Biochemist: The target is a bacterial EndoU nuclease domain-containing protein from Paenibacillus yonginensis: MEAKILEGQRKAPKNELIGGHSPSINNANDNFAVEVLSTNADGTKNVVFTKQFPDGNISKLKKSTLFPDSWSDDQILKSITDVGNTPAISTRLRDGATWHRATINGVEIDVIKVGDDVTSGYPTGTINASRPSGF

The starting nanobody is: QVQLQESGGGSVQAGGSLRLSCVASGSGIITYLMDWYRQAPGKQRELVAGITRRGIISYGDFVKGRFTISRDNAKNTVYLQMDSLKPEDTAVYYCAADVRTRGGRIDEYWGHGTQVTVSS

Predicted structure:
Amino acid sequence: MEAKILEGQRKAPKNELIGGHSPSINNANDNFAVEVLSTNADGTKNVVFTKQFPDGNISKLKKSTLFPDSWSDDQILKSITDVGNTPAISTRLRDGATWHRATINGVEIDVIKVGDDVTSGYPTGTINASRPSGF
Amino acid sequence: QVQLQESGGGSVQAGGSLRLSCVASGSGIITYLMDWYRQAPGKQRELVAGITRRGIISYGDFVKGRFTISRDNAKNTVYLQMDSLKPEDTAVYYCAADVRTRGGRIDEYWGHGTQVTVSS
């Protein structure tokens, strides 16, 4: 879960990525090639990037929104936990997942849970963003 | 009014080559991510290749070195060089692009597609 949210996780056997929202996704990190499209008013960044996997394969290009550069990985994970502890806004019919949303230090964060397990956590890039798909 | 127009499709024999082009047109536009997709009858549309404005590239798994994506930023044009074509590559090929207009927004636009037919 933590690696998925922070650095992205490979959808084996394919080279697609899920997740990847840490500001550690940048060009100083040899595993990533990153192009920043825009910086949002809350300090989050809209990017497109690839990740190189340990076997040498390179992921497909992924669009993502990264938490602000000033946020540590620990701050990101704590904030996601705190948002996931708020009451659910909605429940997705197909799998029973719950959607949670709150603003922490000026960043609106979505968290998706199945039961008590966080399956997704990411910044929305703006206040009052659209509902996530399925909710 | 942003428009994407594909060209360069046609019919070839297996082992042949084609070069597709896609031009984004509109007043004062800047193109960012540009992609090629394809869709065969009865199949889901699938990503063939993508290229960012600064040249970060990815390919679909089925490409296996046979296709090369490139772009000309001055012309807002993306290209797909398709070599060693197989009958399985027969599809309509679509261009998609993230485009910034004069209003400062980046939106996704799609072309109408160009047919590629590879005969055995």
């Amino acid at each position: 879960m933590e690696a998925k949210i922070l650095e992205g996780q490979r959808k084996a056997p394919k080279n697609e990525l899920i997740g990847g929202h840490s500001p550690s996704i940048n060009n100083a990190n040899d595993n990533f090639a990153v192009e920043v499209l825009s910086t949002n008013a809350d300090g989050t960044k809209n990017v497109v990037f690839t990740k190189q996997f340990p076997d040498g394969n390179i992921s497909k290009l992924k669009k993502s929104t990264l938490f602000p550069d000033s946020w540590s990985d620990d701050q990101i994970l704590k904030s996601i936990t705190d948002v996931g502890n708020t009451p659910a806004i909605s429940t997705r019919l197909r799998d029973g997942a719950t959607w949670h949303r709150a603003t922490i230090n000026g960043v609106e964060i979505d968290v998706i849970k199945v039961g008590d397990d966080v399956t997704s956590g990411y910044p929305t890039g703006t206040i009052n963003a659209s509902r996530p798909s399925g909710f | 009014q942003v428009q994407l127009q594909e060209s360069g499709g046609g019919s070839v024999q297996a082992g042949g080559s084609l070069r597709l082009s896609c031009v984004a047109s509109g007043s004062g536009i800047i193109t960012y991510l540009m992609d090629w997709y394809r869709q065969a009858p009865g199949k889901q549309r699938e990503l063939v290749a993508g290229i960012t404005r600064r040249g970060i590239i990815s390919y679909g798994d089925f490409v296996k070195g046979r296709f090369t994506i490139s772009r000309d930023n001055a012309k807002n044009t993306v290209y797909l060089q398709m070599d060693s074509l197989k009958p399985e590559d027969t599809a309509v090929y679509y261009c998609a692009a993230d485009v910034r207009t004069r209003g400062g927004r980046i939106d996704e636009y799609w072309g109408h597609g160009t047919q590629v037919t590879v005969s055995s």

Structural biologist: All the structures and binding effects we discuss are computed predictions, not measurements.

Biochemist: With each chain numbered sequentially, the first round makes Y32K and I56L in the binder. True or false: they favor binding relative to the start.

Structural biologist: True, predicted binding improves, and both carry forward. In CDR1, Lys32 rests against target Leu37 as tyrosine did. In CDR2, Leu56 keeps isoleucine's contacts with target Ala33, Val34 and Leu61, a nonpolar patch suited to either isomer. Binder Asp61, in the framework, also gains a salt bridge to target Lys60. Neither replacement can be credited alone.

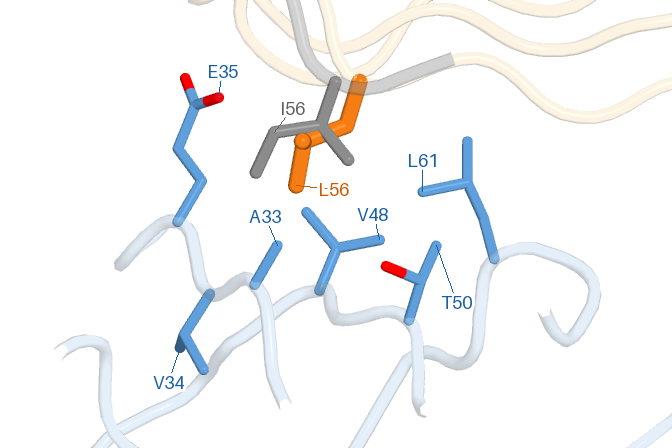
I56L beside target Ala33, Val34, Glu35, Val48, Thr50 and Leu61, with the old side chain gray, the new one orange and target residues blue. These views use one predicted model apiece and draw its polar contacts as dashes; a bond that most other predictions lack is treated as absent in the text.

Biochemist: True or false: adding R100L strengthens binding.

Structural biologist: True, modelled binding improves, and Leu100 stays. Neither arginine nor leucine makes a lasting target contact from this CDR3 position. Binder Lys32 gains a hydrogen bond to the backbone of target Val36, so the benefit may be indirect.

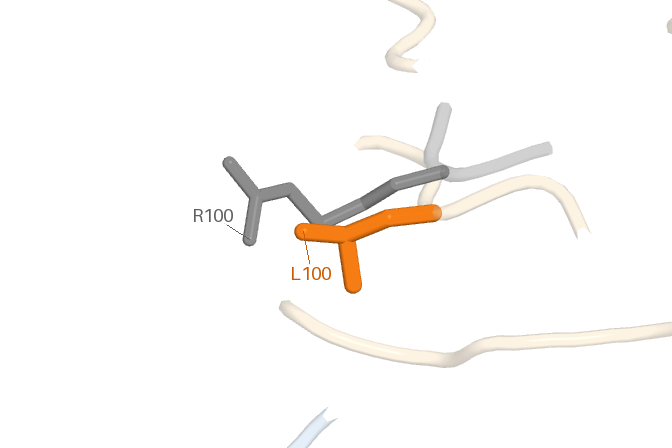
R100L, with no target residue near enough to be drawn.

Biochemist: Does R53K raise, lower or preserve binding?

Structural biologist: It preserves predicted binding, so Arg53 remains. Both residues hydrogen-bond to target Glu35 through the CDR2 backbone, which an exchange of positive side chains need not disturb.

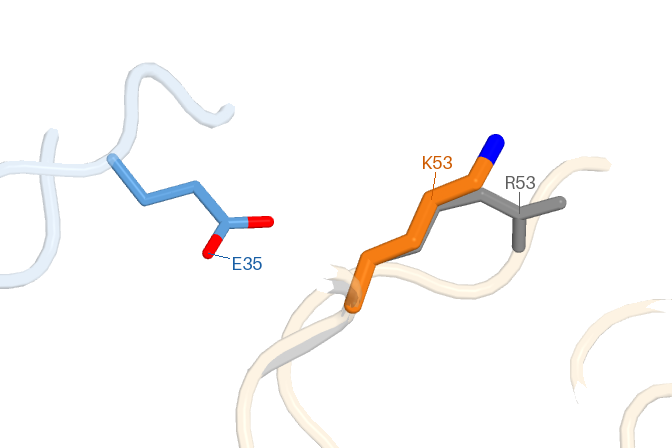
R53K next to target Glu35.

Biochemist: Does an aromatic residue there, R53Y, improve affinity?

Structural biologist: No, computed affinity is about steady, and tyrosine isn't adopted. The same backbone bond to target Glu35 survives without the positive charge, suggesting that the main chain matters more here than the side chain.

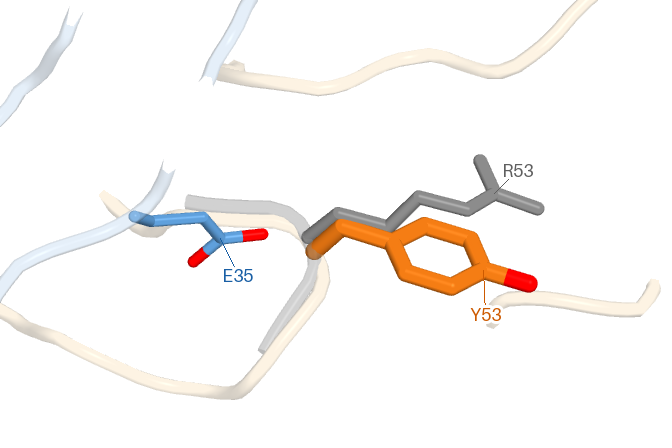
R53Y next to target Glu35.

Biochemist: Say we put R53I and S58R into the binder. Gain, loss or no real change?

Structural biologist: A predicted loss, so both are dropped. Ile53 touches target Glu35 but lacks the backbone bond. Ser58 lay against target Lys60 and Leu61 and hydrogen-bonded to the Leu61 backbone, whereas Arg58 meets target Ile58 in a shifted pose.

Binder Lys32 also loses its bond to target Val36, binder Thr52 its contact with target Leu61, and binder Glu108 its salt bridge to target Lys63. A long, positive arginine may fit poorly beside target Lys60, though this round doesn't separate the replacements.

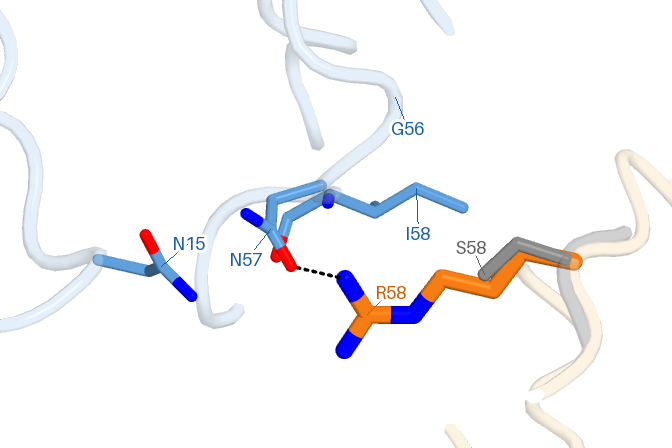
S58R with the old binder laid onto the new pose, near target Asn15, Gly56, Asn57 and Ile58.

Biochemist: True or false: compared with the best design so far, R54G would favor binding.

Structural biologist: True, according to the prediction, and Gly54 carries forward. Arginine both leaned against target Glu35 and bonded to it through the binder's backbone. Glycine keeps only the hydrogen bond. Its conformational freedom may let CDR2 turn more comfortably, but the contacts themselves don't explain the gain.

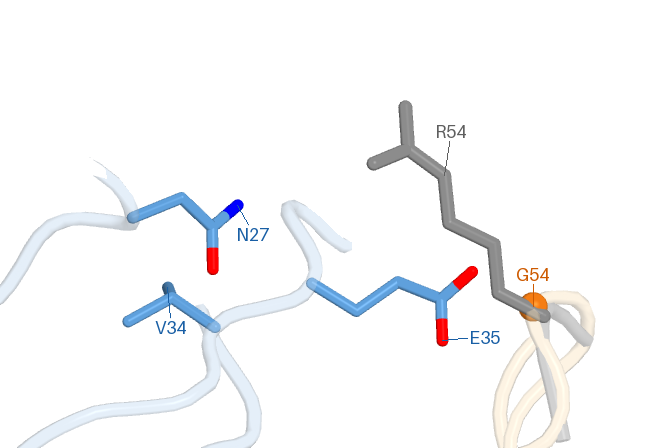
R54G near target Asn27, Val34 and Glu35.

Biochemist: True or false: R53K together with G54N strengthens binding.

Structural biologist: False; predicted binding is essentially unchanged, and neither is kept. Lys53 makes a backbone hydrogen bond to target Glu35, which Arg53 only grazes in the best design so far. Asn54 retains glycine's backbone bond and adds packing against that glutamate, while binder Leu33 loses contact with target Val48. Extra contact around the glutamate brings no evident net benefit.

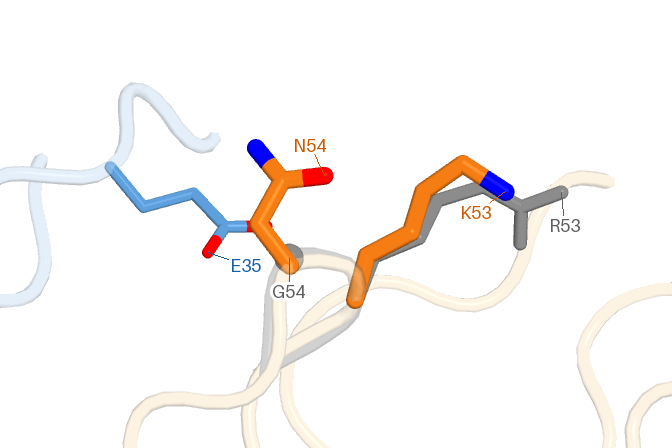
G54N and R53K beside target Glu35.

Biochemist: Do I57T and S58A together raise, lower or preserve binding?

Structural biologist: They lower predicted binding sharply, and both are discarded. Beforehand, binder Ile57 just brushes target Leu61, while Ser58 bonds to that residue's backbone. The variant can't be placed reliably on the target, so its contacts are unknown. Alanine lacks serine's hydroxyl and threonine makes position 57 more polar; either or both could be responsible.

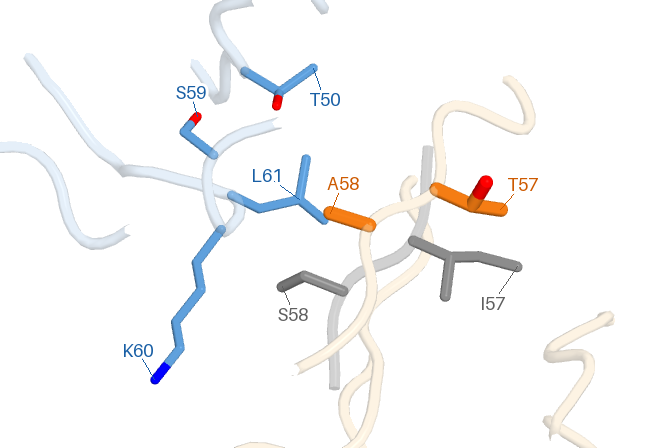
S58A and I57T with target Thr50, Ser59, Lys60 and Leu61.

Biochemist: Can you tell me whether S58T alone improves affinity?

Structural biologist: Expected affinity drops, so serine stays. Threonine still sits against target Lys60 and Leu61, but the hydrogen bond to the Leu61 backbone disappears, as does binder Leu33's contact with target Val48. Threonine has a hydroxyl too, but its extra methyl group may keep that hydroxyl from lining up.

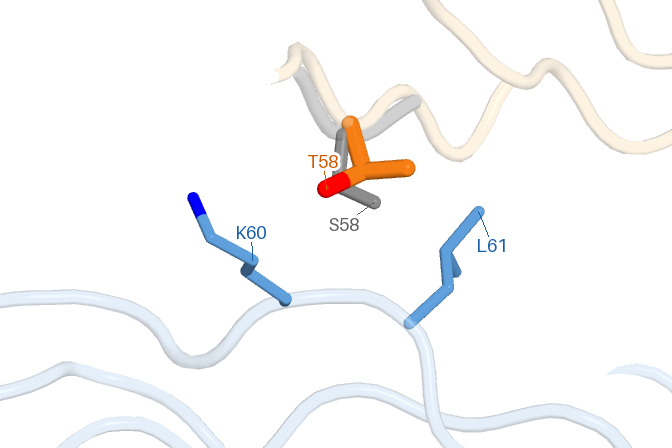
S58T beside target Lys60 and Leu61.

Biochemist: Suppose we introduce I57V and E108D. Gain, loss or no real change?

Structural biologist: A computed loss, and neither carries forward. Val57 skims target Leu61 much as isoleucine did. In CDR3, Glu108 has only marginal contact with target Lys63 at this stage, and Asp108 has no stable partner. Binder Leu33 again loses target Val48. The shorter acid may not reach the lysine, but the valine could contribute too.

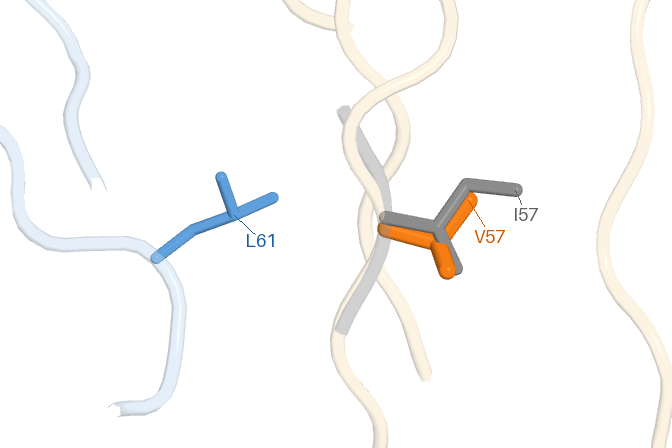
I57V near target Leu61.

Biochemist: True or false: L56R would favor binding over the best design so far.

Structural biologist: False; it is predicted to disfavor binding strongly, and leucine is retained. Leu56 nestles against target Ala33, Val34 and Leu61, whereas the arginine variant has no dependable bound arrangement. Pressing a charge against those nonpolar residues probably strips water from it without supplying a partner.

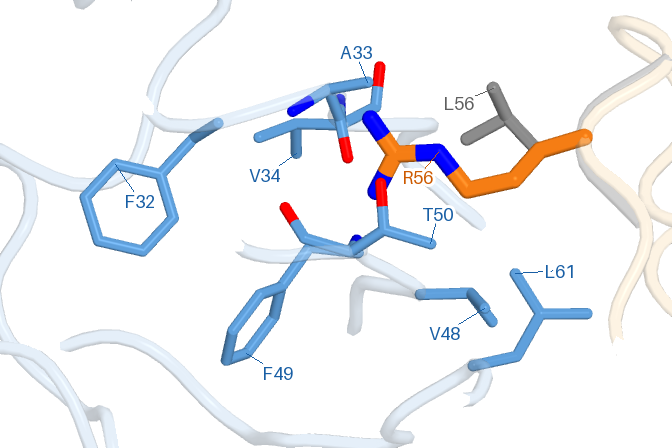
L56R laid onto the earlier design's pose, among target residues including Ala33, Val34, Val48 and Leu61.

Biochemist: True or false: L56F strengthens binding.

Structural biologist: False; modelled binding weakens, so Leu56 stays. Phenylalanine keeps target Ala33 and Val34 but loses target Leu61, and binder Leu33 parts from target Val48. Being hydrophobic apparently isn't enough, and a large, flat ring may fit this patch less well than leucine.

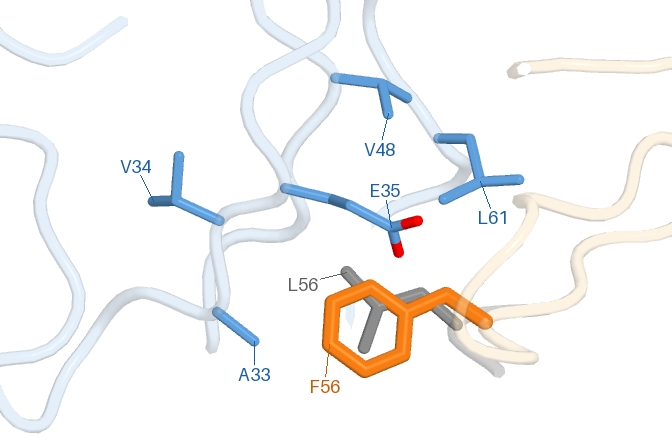
L56F with target Ala33, Val34, Glu35, Val48 and Leu61.

Biochemist: Does combining T52R and L56G raise, lower or preserve binding?

Structural biologist: It greatly lowers predicted binding, and the pair is rejected. Binder Thr52 had hydrogen-bonded to target Glu35 and fitted against target Val48 and Leu61, a mixed surface suited to its hydroxyl and methyl groups. No trustworthy pose emerges for the variant. Arginine may crowd that site, while glycine removes the side chain covering target Ala33 and Val34, but their effects can't be separated.

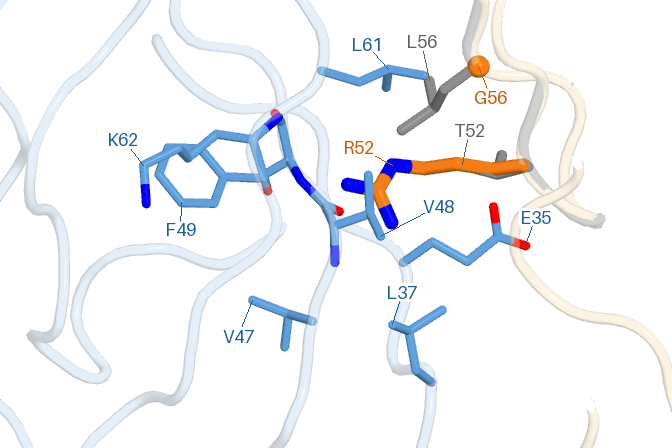
T52R and L56G laid onto the earlier design's pose, with target residues including Glu35, Leu37, Val48 and Leu61.

Biochemist: Does T31P with I106L improve affinity?

Structural biologist: Yes, predicted affinity improves, and both join the best design so far. Binder position 31 has no persistent target contact before or after. In CDR3, Leu106 keeps isoleucine's contacts with target Leu37 and Ser38 and also reaches Asn46. Leucine's different branching may fit better, or proline may stiffen CDR1; neither is tested alone. Binder Leu33 loses target Val48 here too, so that contact is a weak explanation for the earlier losses.

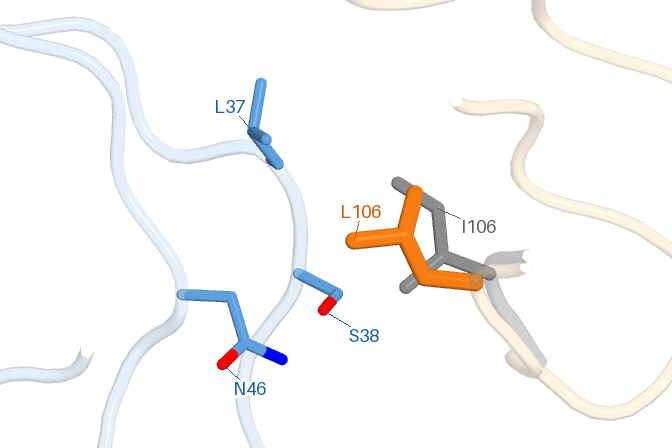
I106L beside target Leu37, Ser38 and Asn46.

Biochemist: Say we then make L106K. Gain, loss or no real change?

Structural biologist: A loss in the prediction, so Leu106 remains. Lysine meets the same target residues, Leu37, Ser38 and Asn46, and binder Leu56 picks up a contact with target Leu61 that comes and goes between models. Those contacts don't account for the decline, though a charge next to target Leu37 may be costly.

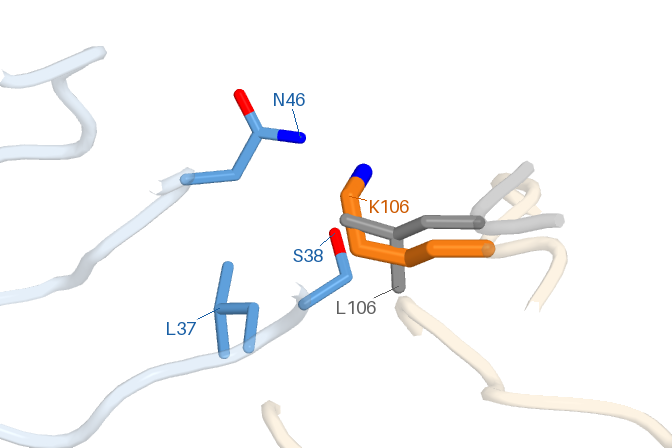
L106K beside target Leu37, Ser38 and Asn46.

Biochemist: True or false: relative to the best design so far, S58G would favor binding.

Structural biologist: False; it is expected to disfavor binding and isn't kept. Glycine gives up serine's hydrogen bond and its contact with target Lys60, and scarcely reaches target Leu61. Binder Lys32 and Arg53 lose their bonds to target Val36 and Glu35, respectively, and binder Thr52 loses target Leu61. Binder Leu56 gains contact with target Val48 and Leu61, apparently too little to compensate. Serine may therefore help hold the wider interface in place.

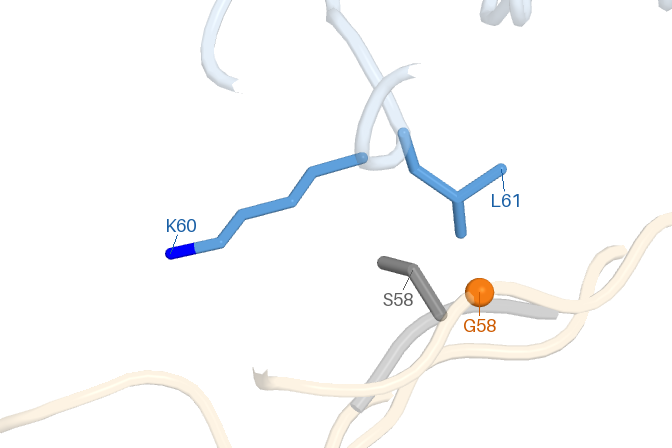
S58G near target Lys60 and Leu61.

Biochemist: Which design is best overall?

Structural biologist: The one carrying T31P, Y32K, R54G, I56L, R100L and I106L. It is predicted to bind far better than the start, with a confidently modelled interface. Its sequence is: QVQLQESGGGSVQAGGSLRLSCVASGSGIIPKLMDWYRQAPGKQRELVAGITRGGLISYGDFVKGRFTISRDNAKNTVYLQMDSLKPEDTAVYYCAADVLTRGGRLDEYWGHGTQVTVSS

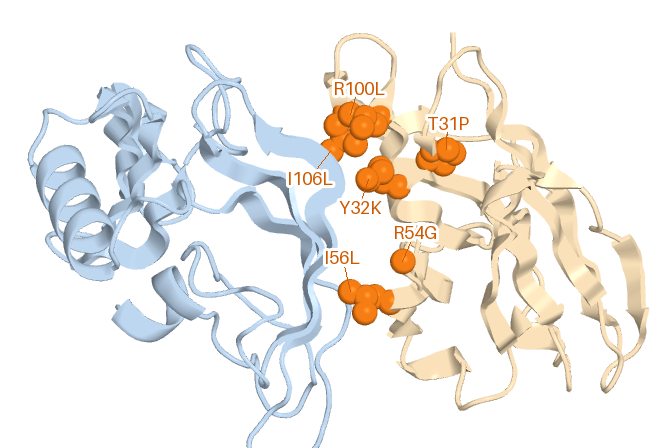
The whole final complex, with the target pale blue, the binder pale orange and side chains that differ from the start as orange spheres.

Biochemist: What does this target want from a binder?

Structural biologist: The predictions favor a closely fitted CDR2. Binder Thr52 and the backbone at 53 and 54 hydrogen-bond to target Glu35. Position 53 tolerates lysine or tyrosine, and glycine does better than arginine at 54. Leucine at 56 suits the nonpolar patch around target Ala33 and Val34, and serine at 58 offers a small hydroxyl group to the backbone of target Leu61.

Around that center, the favored design sets Leu106 against target Leu37, Ser38 and Asn46, and Lys32 against target Leu37 and the Val36 backbone. Acidic residues answer the target's lysines: binder Asp61 pairs with Lys60, and binder Asp98 and Glu108 with Lys63, which binder Leu33 also touches. Leucine is preferred to arginine at binder position 100, even without steady contact.

The predictions argue against arginine or phenylalanine at 56, lysine at 106, and replacing Ser58, even with threonine. They also suggest caution with a bulky residue at 52, changes to Ile57 and a shorter acid at 108, although that evidence comes only from paired replacements.